Design review of a minibinder against holo-[acyl-carrier-protein] synthase

This site on holo-[acyl-carrier-protein] synthase from Streptomycetaceae poses a mixed chemical problem. A binder has to cover a largely nonpolar helix face, meet the hydrogen-bonding groups of neighbouring strands, and accommodate the arginines and histidines around them.

Target sequence: MTGADTLRAALHRMLGDTPAGADPRVRVGVDLVHVPRAADLARRHGERWLADQFTPRERAQLAAATGTPEATLAGRLAAKEAFLKLLTPERELIPLRDIEVLRAPGGAPTVHPHAAALHRLRAQHLTHWSLSITHEGDWAVAVTAALASPTP

Starting binder, 63 residues: EGYDEFNQFFVEPDATQEEVEEVLDEFIELADDRDIRAKIEIIPEKDDDGEEFFFVDIYLYYN

Structure prediction before any mutation:
């Protein structure tokens, strides 16, 4: 199946057009991050830790965040952890930096997998996902979802 | 923003941007038939080996 054919099939599944006899599995990832705890970890470990967890583009967005920068940090961490749960567990860990989470002004949060994360999602044929981040009180919650390909 | 649903898709480099656009044009018609407006962005990226691939970001608005 070509990349264009795979995209066409995924778009049909998104609209609820499941092929006859197919029963695609849904994968869900959820993570909850305590905003004050995330802020404390960033403060105690400093810039080195931030560079280990976040790409330059992510750090630029964190630095530019207005209002509640700690909540933004917590939301991005929750999103990385939630997306990681869509990926097949392996002995080798995927660094959170490889799961880049960005947000254009007025847009949805987006996931841009790199390096180990990109290789893992290609190997398991993960081609479609959705991410949502929300905040309530001192908590950030991220939810990811994907439909697994019916082909093993 | 006021979207109802947001989805990302990964497209392997064996598809051209033109082929991706043709598939997305089909999708827009299917969505419109269901009273769903779609806002779509095609984002070319490169992997570690320098091969170009695409993310497709789709915002859906239900009427």

All structures and binding outcomes here come from computation, and none has been measured. Each variant makes one substitution in the parent, meaning the best design up to that point.

Variant 1. Asn7→His alters a residue in the binder's first strand that touches target Met14 and hydrogen-bonds to His128. Benchmarked against the parent, the variant ranks higher for predicted binding, and His7 is carried forward. The histidine keeps those contacts and adds a hydrogen bond to target Ser130. Its ring probably fills the space beside Met14 and His128 better while remaining polar.

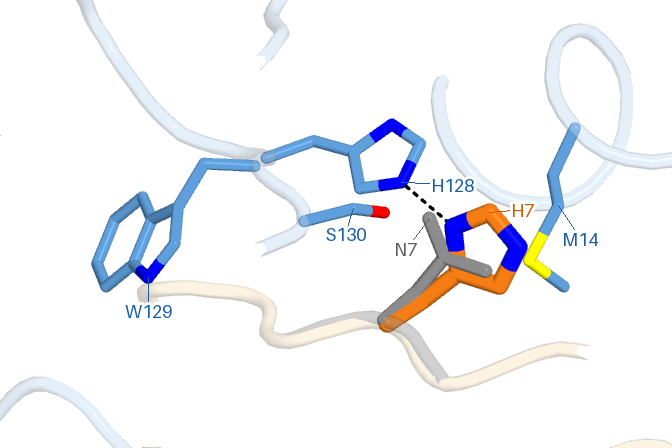
Asn7→His, with the old side chain in gray, the new one in orange, and target Met14, His128, Trp129 and Ser130 in blue. Only one of the repeated predictions is pictured each time, with dashes for its possible hydrogen bonds; the text follows the consensus of the predictions, so the two can differ.

Variant 2. Phe27→Leu changes a binder helix residue that lies against target Leu11, Met14 and Leu15. What the substitution produces is weaker predicted binding. Leucine reaches the same residues, but binder Arg34 loses its contact with target Leu15 as nearby packing shifts. The broader aromatic ring may cover this nonpolar patch more fully.

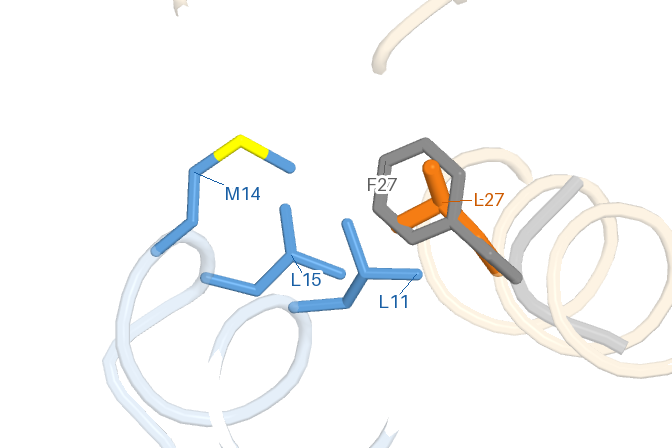
Phe27→Leu beside target Leu11, Met14 and Leu15.

Variant 3. Val23→Asp replaces a binder helix residue resting on target Ala4, Leu7 and Arg8. This variant is predicted to bind less tightly than the parent. Of those neighbours, aspartate keeps only Arg8. The opposite charge there apparently cannot repay the lost nonpolar contact and the cost of partly burying a carboxylate.

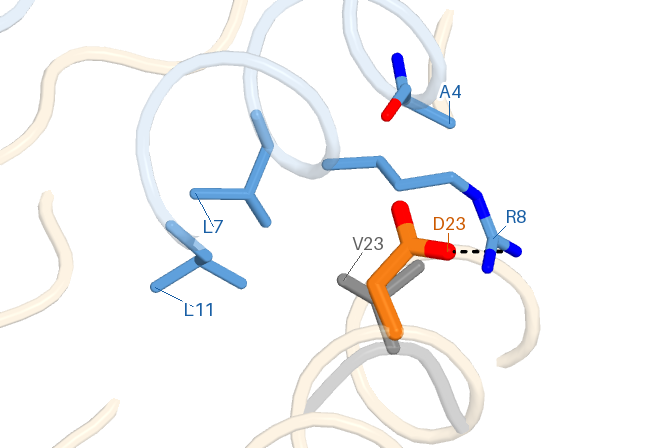
Val23→Asp beside target Ala4, Leu7, Arg8 and Leu11.

Variant 4. Asp57→Glu lengthens an acid in the binder's third strand that only grazes target Thr110. The computed verdict is an equivalent binder, so Asp57 stays. Glutamate brushes target Thr110 and His112, and presumably neither acid engages the surface enough to matter.

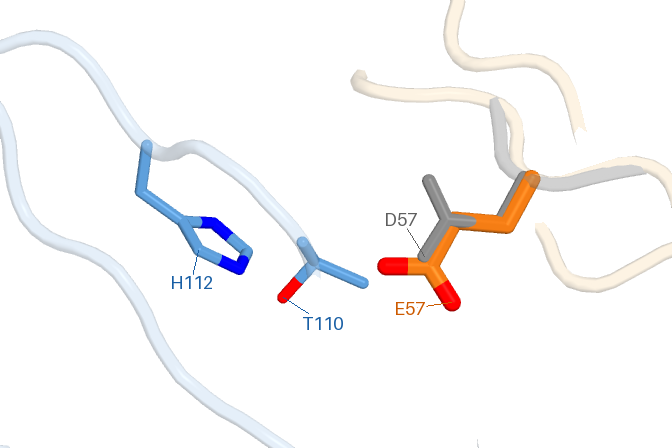
Asp57→Glu near target Thr110 and His112.

Variant 5. Glu12→Pro changes a binder loop residue that forms a salt bridge with target Arg122. In the modelled complex the substitution is affinity-neutral, and it is not adopted. Proline contacts target Gly3 and Thr6, while binder Pro13 settles against Arg122. These contacts may offset the missing salt bridge, or the bridge may contribute little.

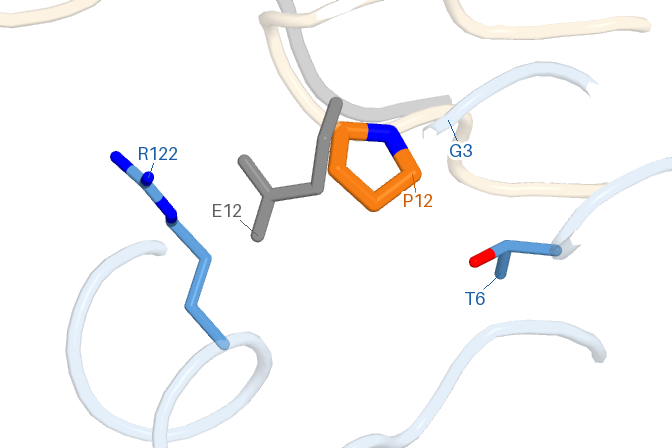
Glu12→Pro with target Gly3, Thr6 and Arg122.

Variant 6. His7→Ser shortens the binder residue that touches target Met14 and hydrogen-bonds to His128 and Ser130. Against the target, the variant is predicted to perform worse than the parent. Serine keeps only the Ser130 bond, and binder Phe27 also loses contact with Met14. This suggests that the fit against Met14 and His128 matters more than the bond to Ser130 alone.

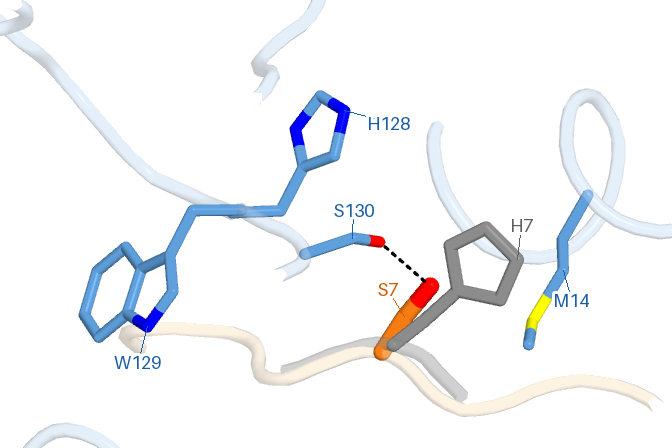
His7→Ser beside target Met14, His128, Trp129 and Ser130.

Variant 7. Val11→Leu enlarges a residue in the binder's first strand that meets target Gly3 and Leu7. Compared with the parent, the variant ranks lower for predicted binding. Leucine retains Leu7 but loses Gly3, and binder Asp14 no longer rests on target Thr2. The compact valine probably allows a closer approach to the start of the target helix.

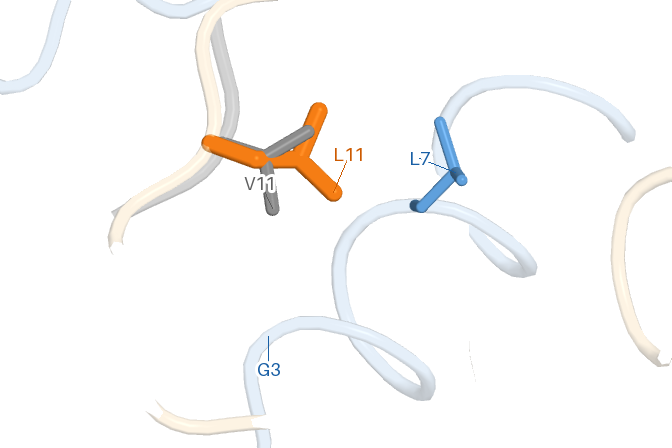
Val11→Leu beside target Gly3 and Leu7.

Variant 8. Phe55→Leu changes a residue in the binder's third strand that sits against target His112, Pro113 and Trp129. The substitution yields tighter predicted binding, and Leu55 joins His7 in the parent. Leucine keeps the same partners. Binder Ile43 now touches target His112, and binder Glu45 gains a hydrogen bond to His112 and a salt bridge to target Arg57. The smaller side chain may let the binder's second strand move closer.

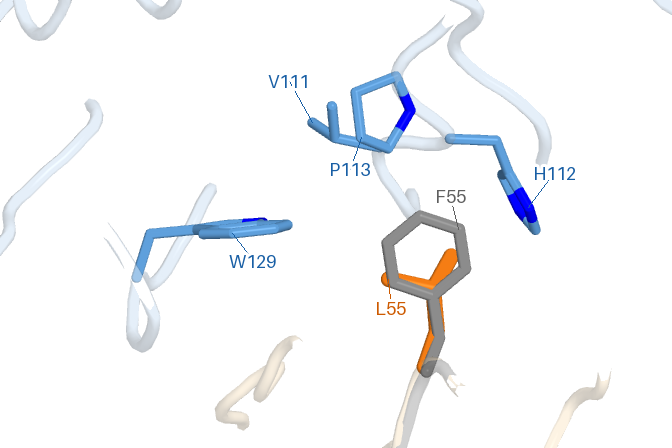
Phe55→Leu beside target Val111, His112, Pro113 and Trp129.

Variant 9. Val23→Asp recurs in the parent carrying Leu55, where the binder's valine still contacts target Ala4, Leu7 and Arg8. The variant is expected to bind less tightly than this parent. Aspartate again keeps only Arg8, and binder Leu24 shifts from target Leu7 to Leu11. The repeat supports a local preference for a nonpolar side chain.

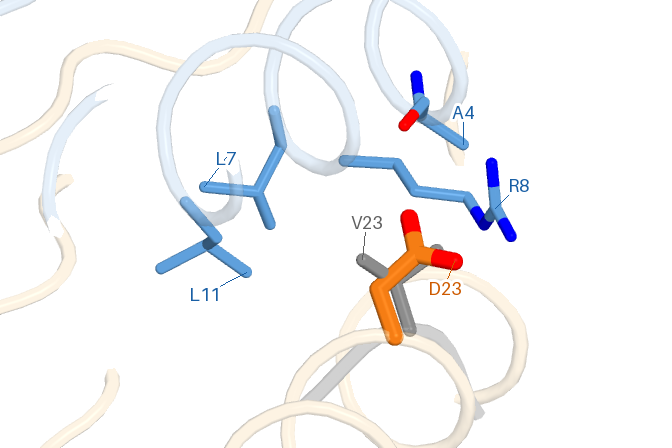
Val23→Asp in the Leu55 parent, with target Ala4, Leu7, Arg8 and Leu11.

Variant 10. Glu12→Lys reverses the charge of the binder loop residue that leans on target Arg122 and forms a salt bridge with it. The predicted verdict is an impaired binder. Lysine leaves Arg122, touching target Gly3 and hydrogen-bonding to the Met1 backbone. Since proline gives up the same bridge without penalty, the likelier cause is a positive charge near the arginine or a lack of compensating packing.

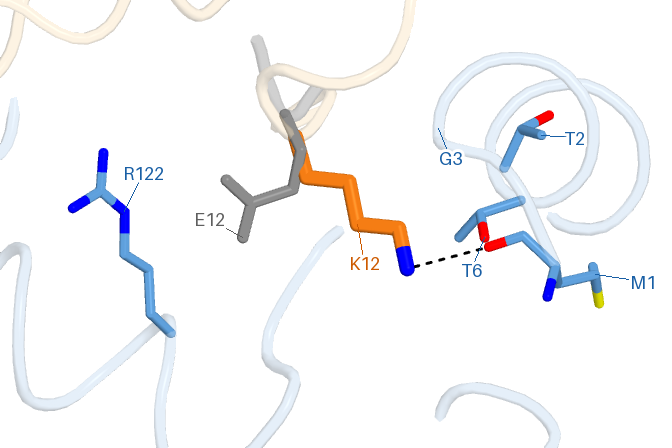
Glu12→Lys with target Met1, Thr2, Gly3, Thr6 and Arg122.

Variant 11. Gln8→Arg changes a residue in the binder's first strand that lies against target Thr110, Val111 and Trp129. The glutamine hydrogen-bonds to the Val111 backbone and to Trp129, and its own backbone pairs with that of Trp129. The substitution is predicted to reduce affinity sharply. No reliable bound arrangement emerges, so the arginine's contacts cannot be described. A longer, charged side chain probably cannot reproduce the close fit of an amide that both donates and accepts hydrogen bonds.

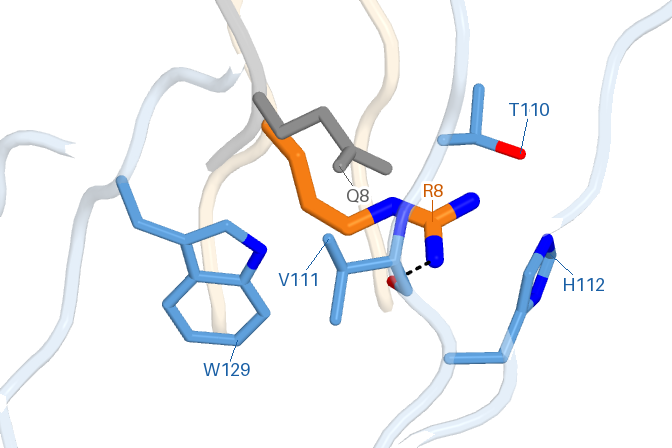
Gln8→Arg with target Thr110, Val111, His112 and Trp129.

Variant 12. Phe9→Trp enlarges a ring in the binder's first strand that sits among target Leu7, Ala10, Leu11, Met14 and His128. In the prediction, the variant performs worse than the parent. Tryptophan keeps all these neighbours, while binder Leu60 loses target Met14 and other contacts form nearby. The contacts do not clearly explain the result, though the larger ring may crowd the space.

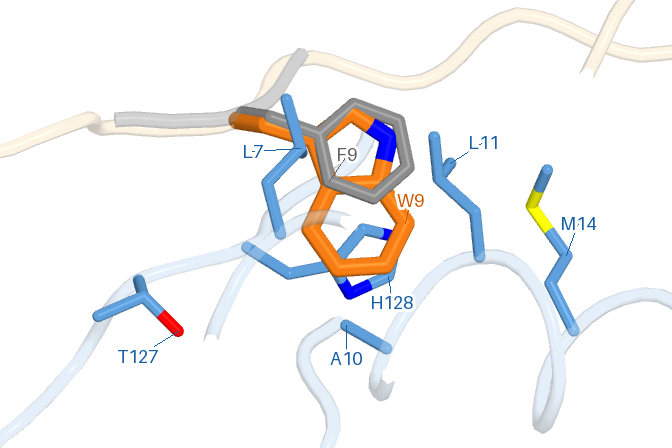
Phe9→Trp among target Leu7, Ala10, Leu11, Met14 and His128.

Variant 13. Phe10→Val shrinks the next binder residue, which contacts target Leu118, Leu121, Arg122, Thr127 and Trp129. Set against the parent, the variant ranks lower for computed binding. Valine preserves the backbone hydrogen bond with Thr127 but otherwise reaches only Trp129. It probably leaves much of this largely nonpolar pocket empty.

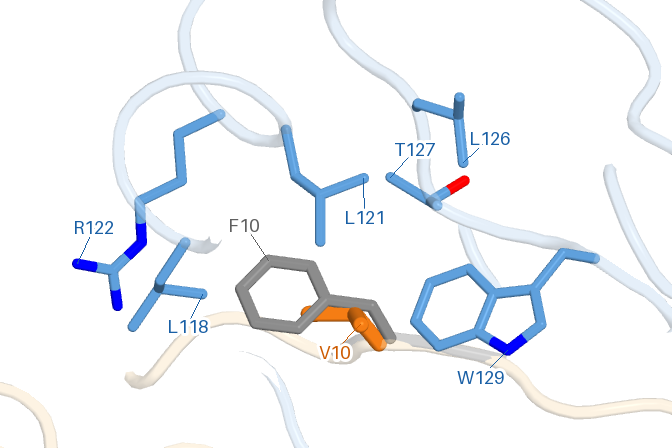
Phe10→Val among target Leu118, Leu121, Arg122, Thr127 and Trp129.

Variant 14. Ile43→Gln puts a polar group in the binder's second strand, where isoleucine touches target His112. The substitution leaves predicted binding about unchanged, and Ile43 stays. Glutamine makes only glancing contact with His112, which suggests that packing from this position contributes little.

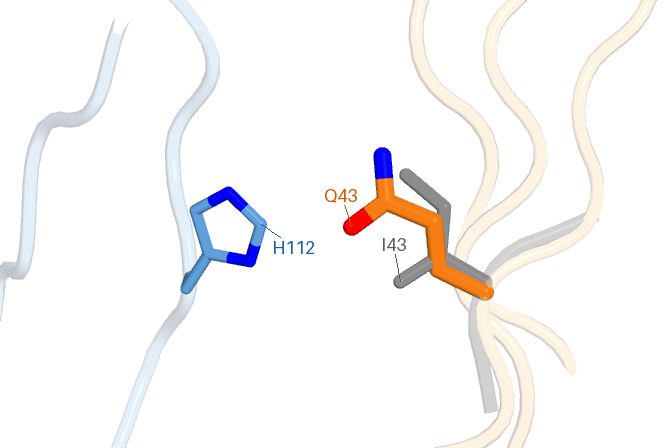
Ile43→Gln near target His112.

Variant 15. Leu24→Phe introduces a ring into the binder helix where leucine meets target Leu7. This variant is modelled as binding less tightly than the parent. Phenylalanine makes no consistent contact with the target, and binder Glu12 loses its packing against target Arg122. The rigid ring seems unable to occupy leucine's place.

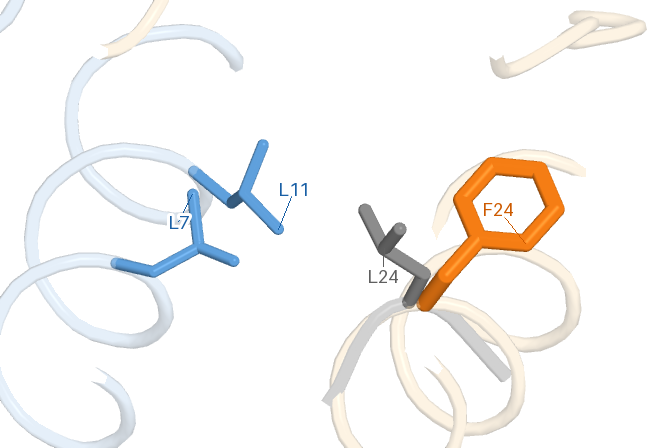
Leu24→Phe near target Leu7 and Leu11.

Variant 16. Asp48→Met replaces an acid in a binder loop that touches target Ala115. The substitution is predicted to enhance affinity greatly, and Met48 is kept. Methionine lies against target His114 and Ala115, and its backbone hydrogen-bonds to His114. Binder Asp47 also reaches His114, and binder Leu30 meets target Leu15. A flexible, uncharged side chain probably lets the loop settle onto this surface. The gain comes even though binder His7 loses its bond to target Ser130 and binder Glu45 approaches the like-charged target Glu100.

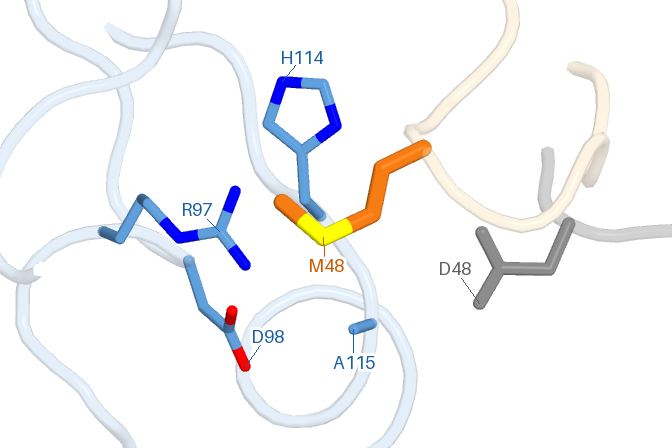
Asp48→Met, with the old binder laid onto the new pose, near target Arg97, Asp98, His114 and Ala115.

The best design carries Asn7→His, Phe55→Leu and Asp48→Met. It ranks far above the starting design for predicted binding, and its interface is modelled with confidence.

Final binder: EGYDEFHQFFVEPDATQEEVEEVLDEFIELADDRDIRAKIEIIPEKDMDGEEFFLVDIYLYYN

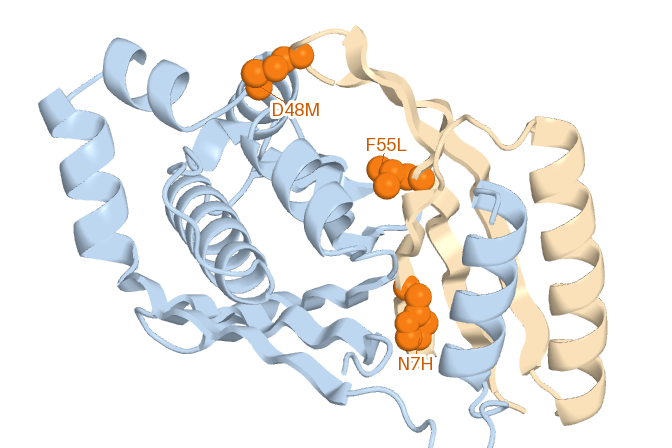
The final complex, with the target in pale blue, the binder in pale orange, and the side chains that differ from the start as orange spheres.

The predictions favor an interface built on the binder's first strand, whose backbone pairs with target Thr127 and Trp129. Along that strand they prefer histidine at position 7, against target Met14 and His128, and the hydrogen-bonding amide of glutamine at 8. They also prefer phenylalanines at 9 and 10, which occupy separate nonpolar pockets, and a compact valine at 11. On the binder helix, nonpolar Val23, Leu24 and Phe27 suit the target face running from Ala4 to Leu15. Around target His112 to Ala115, the favored binder residues are a moderately sized leucine at 55 and an uncharged methionine at 48.

Binder positions 43 and 57 tolerate the substitutions tried, and position 12 accepts proline. The predictions argue most strongly against arginine at 8, and also against aspartate at 23 and lysine at 12. Size has to be matched position by position: predicted binding weakens with the smaller side chains tried at 7, 10 and 27, and with the larger ones tried at 9, 11 and 24.